The binder covered a surface of a Clostridia protein tyrosine phosphatase made of loops with exposed aromatic side chains and a neighbouring helix of mixed hydrophobic and charged residues.

Target sequence: MKKKILFVCTGNTCRSPMAEHLLKEKLKKMNIDNIEVESAGLSAFFPQKASKNAILVMNEVGIDISSHVSRLVNENMIKESTLILTMERYHKEVITKMYPGTADKVFTLKEYVMNTKEDLDVVDPYGGDIEKYRRCRDELNQLLDKLLSKVDDI

Starting minibinder, 70 residues: DEEEHERRKEEARERFMERMRRLRRRFRGHLGDEEARQQFRRERRRLQRDFPIEMLEILERMEEARRRRQ

A model of the two together, with the target as the first chain:
Amino acid sequence: MKKKILFVCTGNTCRSPMAEHLLKEKLKKMNIDNIEVESAGLSAFFPQKASKNAILVMNEVGIDISSHVSRLVNENMIKESTLILTMERYHKEVITKMYPGTADKVFTLKEYVMNTKEDLDVVDPYGGDIEKYRRCRDELNQLLDKLLSKVDDI
Amino acid sequence: DEEEHERRKEEARERFMERMRRLRRRFRGHLGDEEARQQFRRERRRLQRDFPIEMLEILERMEEARRRRQ
Repeated sequence: MKKKILFVCTGNTCRSPMAEHLLKEKLKKMNIDNIEVESAGLSAFFPQKASKNAILVMNEVGIDISSHVSRLVNENMIKESTLILTMERYHKEVITKMYPGTADKVFTLKEYVMNTKEDLDVVDPYGGDIEKYRRCRDELNQLLDKLLSKVDDI
Repeated sequence: DEEEHERRKEEARERFMERMRRLRRRFRGHLGDEEARQQFRRERRRLQRDFPIEMLEILERMEEARRRRQ
């Protein structure tokens, strides 16, 4: 039975496409083929490419996301997803209130993988320099390693 | 009451879409200029950040209204 993980941020141009493609690469290297990974944004009403700096920092680690196109979160994505991981707390609140009955599968990425109730947001790198995007990528990479240690719980 | 909240959610979506359409129209034909592209991106991002906050406010009011009825 295939499982689906959906990463959510605001625009689906920075954090969630990086998280999506980092996890896809990790799953591929681990030969895990029963997990699908997608991403979407709460405000992605019009198709956009990933931001230039997101593309650049992902290229630094050998992952090409230049073909990514942003997508708006919709009901089918929510229903089909086994686990929904948001970049920020308020993203989680929007989803759980917009789609009642989903609270058991919607978490921030940080709260899902860390034993903490503070500092639960992955900071939005938008508007920052390339170093801010690198720090975001590296943080996501570490969080996704922790997620993989829990992969049987998904 | 629920009809009112659904209407407010739809109105918020429509306001965002109209703001985005106006933004695109304002920059039509101007995106060959680097400064104009940067301004367009900044304004687009502002609209994108504002939308889920507005939606959350509506959703919280709907939830509060339901709790008061129970």

The binder's first helix lay against target Phe45 and Phe46, while its second ran from target Tyr126 to the helix bearing Tyr90, Val94 and Lys97. All structures and outcomes here were computed, and none was tested experimentally.

## Round 1

R42F+P52V changed two second-helix residues: Arg42, which grazed target Tyr126, and Pro52, which rested on target Leu42 and Tyr90. This sequence was predicted to bind more tightly and became the working design. Val52 kept proline's partners, and the Phe42 backbone hydrogen-bonded to Tyr126. Binder Gln48 gained a hydrogen bond to the target Ser43 backbone, while binder Arg49 lost its salt bridge to target Asp124. Valine may have suited the helix better than proline, though neither replacement was tried alone.

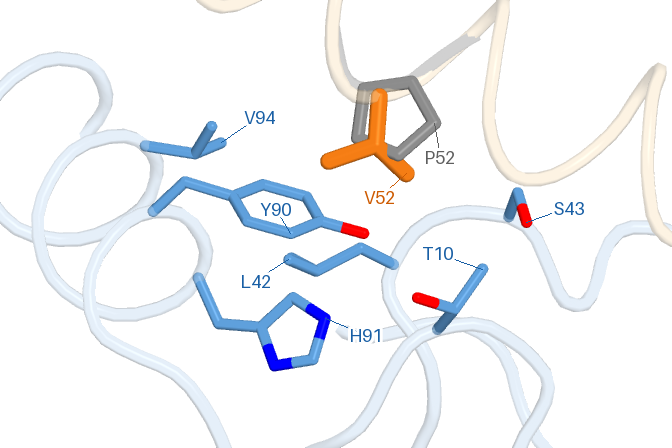
P52V beside target Leu42 and Tyr90, with the old side chain gray, the new one orange and target residues blue. Throughout, dashed lines are the polar contacts of just the one model drawn; the text goes by what most predictions agree on, which may be fewer bonds.

## Round 2

R24M+E63D replaced first-helix Arg24, against target Phe46, and second-helix Glu63, paired with target Lys97. The modelled variant associated less readily than the working design. Asp63 kept the salt bridge, but Met24 found no lasting partner and binder Gln48 lost its new hydrogen bond. Either loss could have mattered.

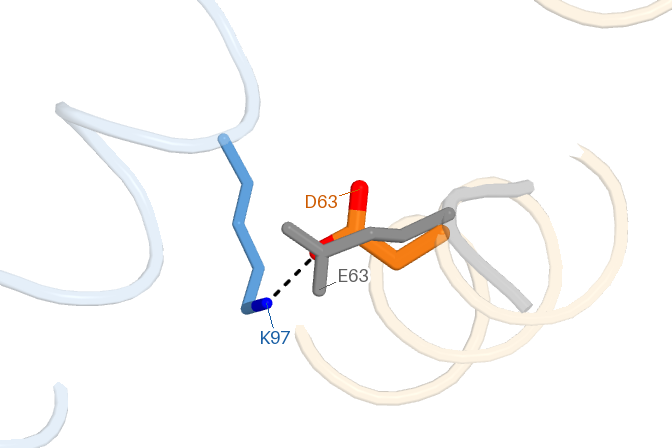
E63D beside target Lys97.

## Round 3

R41V+L59W altered Arg41, whose backbone hydrogen-bonded to target Tyr126, and Leu59, nestled among target Val94, Lys97 and Met98. With these introduced, predicted binding weakened greatly. No reliable pose emerged; tryptophan may have been too large for leucine's site.

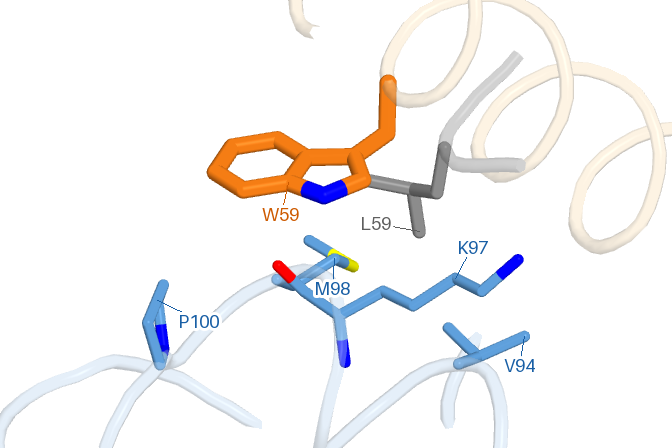
L59W with target Val94, Lys97 and Met98.

## Round 4

F16D+L56Y replaced Phe16, on target Phe45, and Leu56, on target Glu93, Val94 and Lys97. The sequence was predicted to bind far more loosely. Both positions kept their partners and Tyr56 also reached target Tyr90, but binder Met17 lost target Phe46. A carboxylate was probably a poor substitute for a ring against Phe45, though the larger tyrosine could also have contributed.

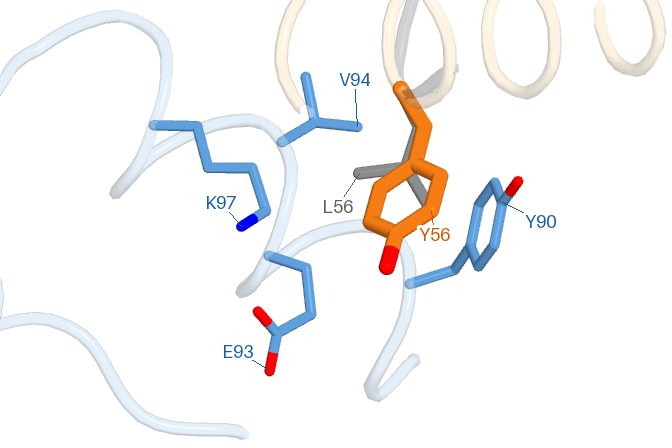
L56Y with target Tyr90, Glu93, Val94 and Lys97.

## Round 5

R24M+R45E changed Arg24, on target Phe46, and Arg45, which touched target Tyr126 and salt-bridged target Asp124 near the like-charged target Arg15. The variant was computed to associate less readily. Both new residues kept the aromatic contacts, but the salt bridge vanished, as did both hydrogen bonds between binder Gln48 and target Ser43. These uncompensated losses may have outweighed the relief of repulsion.

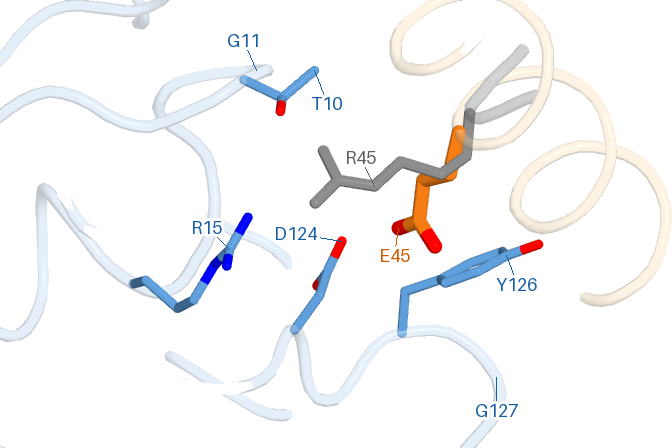
R45E with target Arg15, Asp124 and Tyr126.

## Round 6

R24F+V52N replaced Arg24, on target Phe46, and Val52, on target Leu42 and Tyr90. Introducing the pair sharply weakened predicted binding, and the binder could not be placed with confidence. Polar asparagine plausibly suited that hydrophobic patch poorly, although Phe24 could have shared the blame.

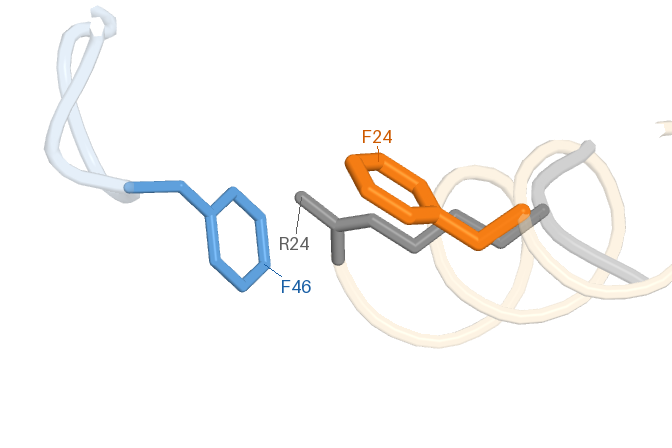
R24F near target Phe46, with the variant laid onto the earlier design's pose.

## Round 7

R45I+R49Y removed Arg45, partner of target Asp124 and Tyr126, and Arg49, which only brushed target Thr10 and Tyr90. The modelled sequence bound much more loosely. Ile45 retained Tyr126, while Tyr49 settled against Thr10 and Tyr90 and hydrogen-bonded to target Arg15 and Asp124. The salt bridge was gone, but the contacts did not readily explain so large a drop.

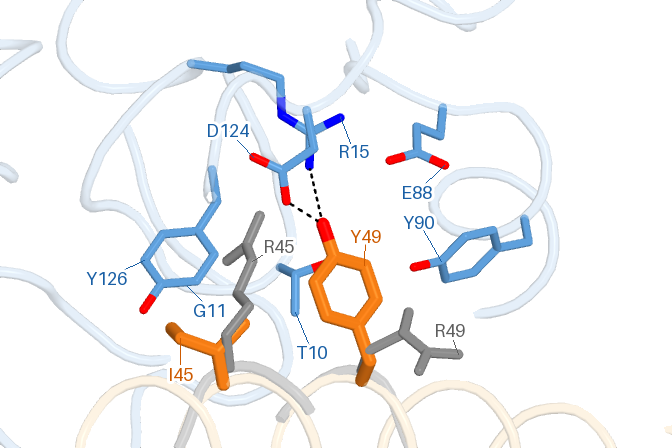
R45I+R49Y with target Thr10, Arg15, Tyr90, Asp124 and Tyr126.

## Round 8

R44Y+R45K changed Arg44, against target Gln48, and Arg45, beside target Asp124 and Tyr126. The variant was predicted to associate about as readily as the working design, which was retained. Lys45 preserved the salt bridge and Tyr44 added target Phe46, perhaps offsetting a lost hydrogen bond from the binder Gln48 backbone to target Ser43.

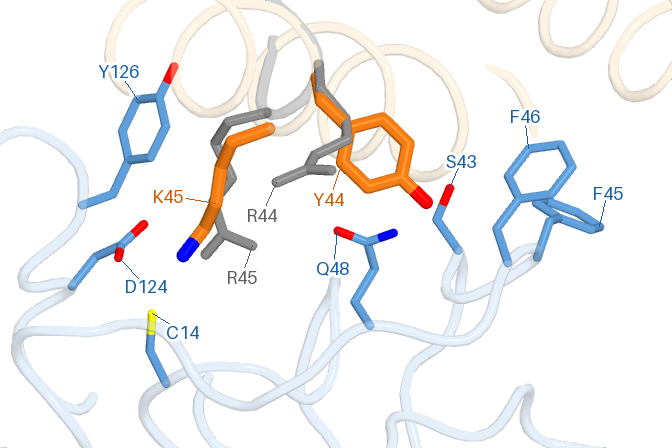
R44Y+R45K with target Phe46, Gln48, Asp124 and Tyr126.

## Round 9

R45K+L59F combined the same lysine with a replacement of Leu59, which touched target Val94, Lys97 and Met98. With both introduced, computed binding fell steeply, leaving no dependable pose. Since Lys45 had just been tolerated, suspicion fell on Phe59, another aromatic in a space that seemed sized for leucine.

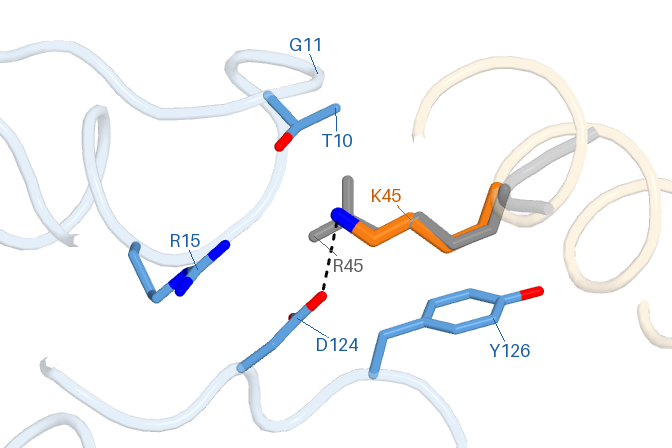
R45K with target Arg15, Asp124 and Tyr126.

## Round 10

R41E+R45D reversed two charges: Arg41, bonded through its backbone to target Tyr126, and Arg45, near target Asp124 and Arg15. The sequence was predicted to bind more tightly and became the working design.

Glu41 lay against target Ser51 and hydrogen-bonded to the target Lys52 backbone, while Asp45 kept Tyr126. Binder Glu34 and Arg37 also engaged Lys52, and binder Phe42 reached target Gly127. This new foothold, with less repulsion from Arg15, apparently outweighed losing the Asp124 salt bridge and hydrogen bonds to target Tyr126 and Ser43. The credit belonged to the pair.

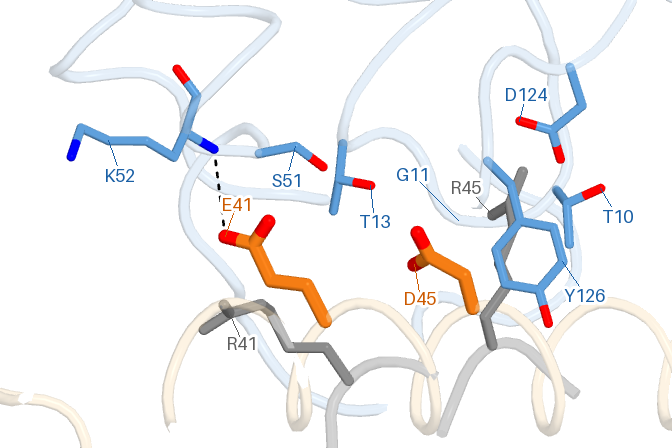
R41E+R45D with target Ser51, Lys52, Asp124 and Tyr126.

## Round 11

Q48F+L56R replaced binder Gln48, on target Ser43, and Leu56, on target Tyr90, Glu93, Val94 and Lys97. The variant was expected to associate far less readily, and its placement was uncertain. Arginine may have been unwelcome beside Val94 and positive Lys97, or phenylalanine too bulky by Ser43.

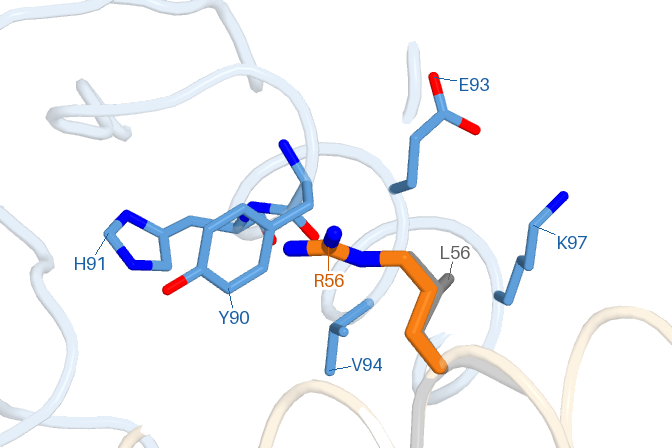
L56R overlaid on the earlier pose, with target Tyr90, Glu93, Val94 and Lys97.

## Round 12

D45M+Q48H changed Asp45, on target Tyr126, and binder Gln48, on target Ser43. Once these were introduced, predicted binding weakened greatly, with no trustworthy pose. A ring at position 48 may again have crowded the loop, but methionine's part could not be separated.

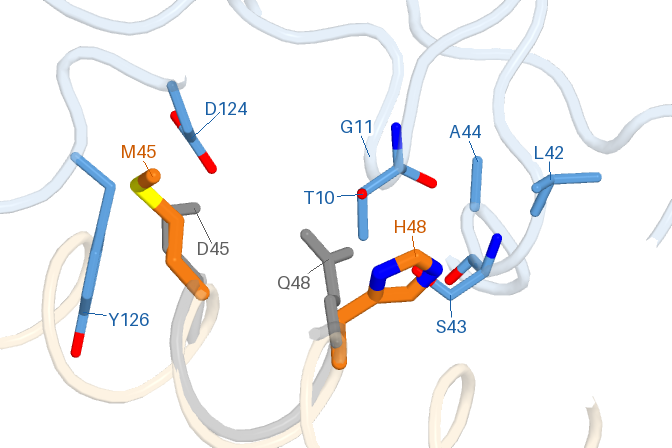
D45M+Q48H overlaid on the earlier pose, with target Ser43, Asp124 and Tyr126.

## Round 13

Q48L+R49D replaced binder Gln48, on target Ser43, and Arg49, at the edge of target Thr10 and Tyr90. The sequence was computed to bind far more loosely and found no convincing pose. Branched leucine may have fitted poorly, or Asp49 may have repelled target Asp124.

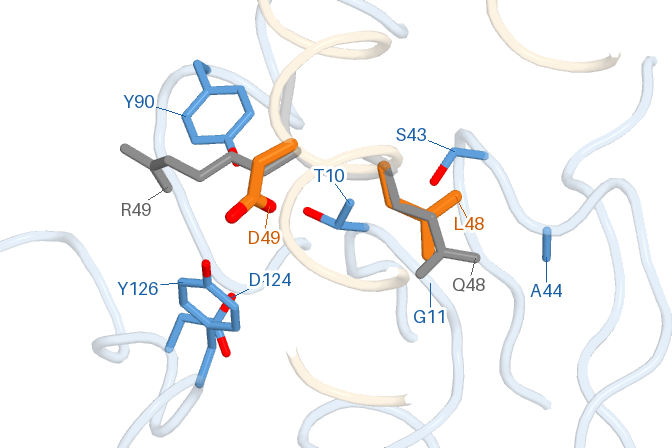
Q48L+R49D overlaid on the earlier pose, with target Thr10, Ser43, Tyr90 and Asp124.

## Round 14

F42Y+R44E altered Phe42, on target Tyr126 and Gly127, and Arg44, which by now touched target Thr13 and hydrogen-bonded to target Gln48 and Ser51. The modelled variant associated much less readily. Tyr42 only skimmed Gly127, Glu44 kept just the Gln48 bond, and binder Glu41 left target Ser51 and Lys52. Binder Asp45 also approached target Asp124, suggesting a disrupted polar network with too much negative charge.

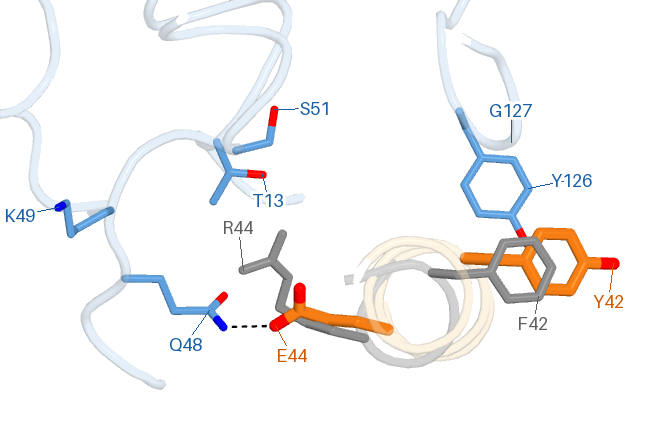
F42Y+R44E with target Thr13, Gln48, Ser51, Tyr126 and Gly127.

## Round 15

M17R+R44V replaced Met17, spanning target Phe45 and Phe46, and Arg44, linking target Thr13, Gln48 and Ser51. Introducing them greatly weakened predicted binding. Arg17 held only Phe45, Val44 scarcely reached Gln48, and binder Glu41 lost its bond to target Lys52. Valine lacked arginine's reach and hydrogen-bond donors, so both the polar and aromatic patches probably suffered.

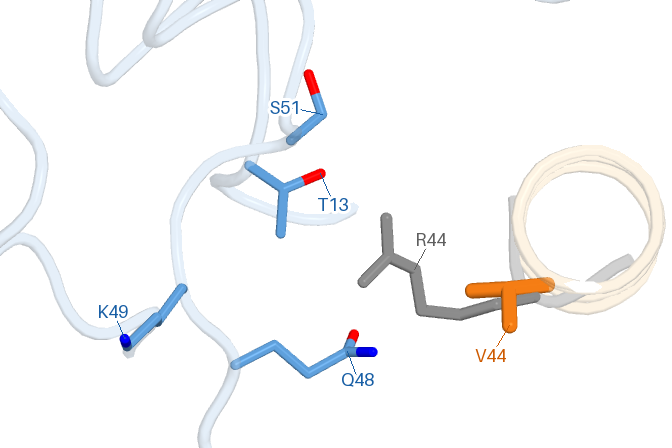
R44V with target Thr13, Gln48 and Ser51.

## Round 16

R24E+F42N changed Arg24, on target Phe46, and Phe42, on target Tyr126 and Gly127. The sequence bound with roughly unchanged predicted tightness and was not carried forward. Glu24 made only glancing contacts, while Asn42 kept Tyr126 and hydrogen-bonded to the Gly127 backbone, possibly compensating for lost packing.

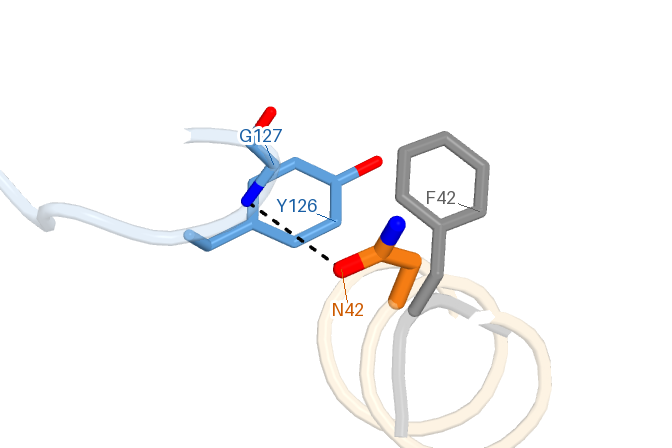
F42N with target Tyr126 and Gly127.

## Round 17

E34G+Q48G removed the side chains of Glu34, salt-bridged to target Lys52, and binder Gln48, on target Ser43. The variant was predicted to associate about as readily, so the working design stood. Both glycines made little contact, but binder Phe16, Arg37 and Phe40 picked up target Ser43, Ala50 and Gln48, respectively, perhaps balancing the losses.

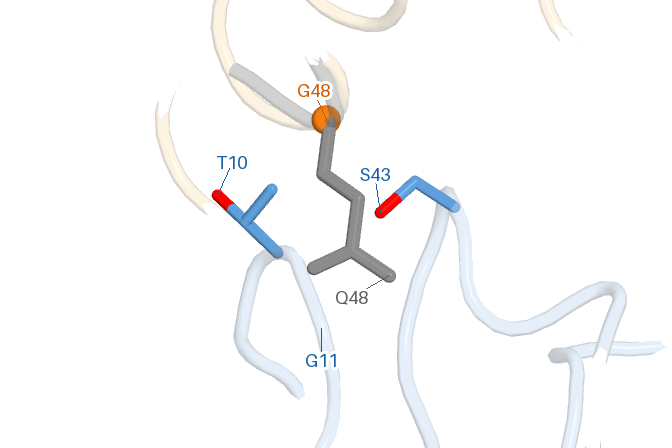
Q48G with target Thr10, Gly11 and Ser43.

## The final design

The best design came from round 10. It carried R41E+R42F+R45D+P52V and was predicted to bind far better than the start, with a confidently modelled interface.

Final sequence: DEEEHERRKEEARERFMERMRRLRRRFRGHLGDEEARQQFEFERDRLQRDFVIEMLEILERMEEARRRRQ

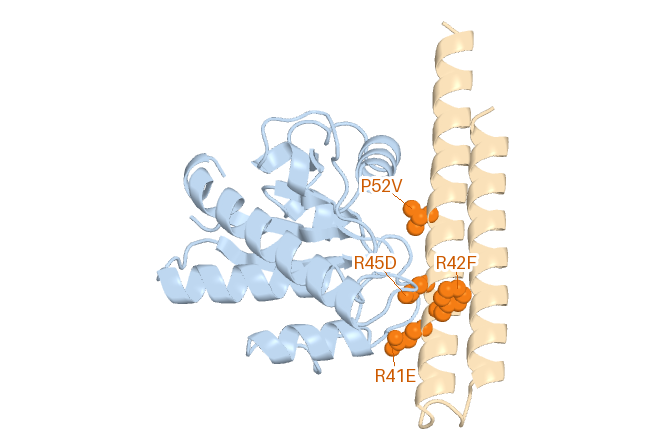
The final complex, with the target pale blue, the binder pale orange and side chains that differ from the start as orange spheres.

The predictions favored two hydrophobic anchors: binder Phe16, Met17, Met20 and Phe51 around target Phe45 and Phe46, and aliphatic Val52, Leu56 and Leu59 along the target helix from Tyr90 to Met98, edged by binder Glu63 pairing with target Lys97. Near target Ser51 and Lys52, they favored binder Glu41, introduced together with Asp45, and a long hydrogen-bond donor, Arg44. Binder position 42 accepted phenylalanine or asparagine against target Tyr126, and position 48 glutamine or glycine.

Because replacements came in pairs, the warnings remained inferences. The predictions disfavored binders with aromatics at 59, tyrosine or arginine at 56, asparagine at 52, rings or leucine at 48, charges at 16 or 17, and short or acidic side chains at 44.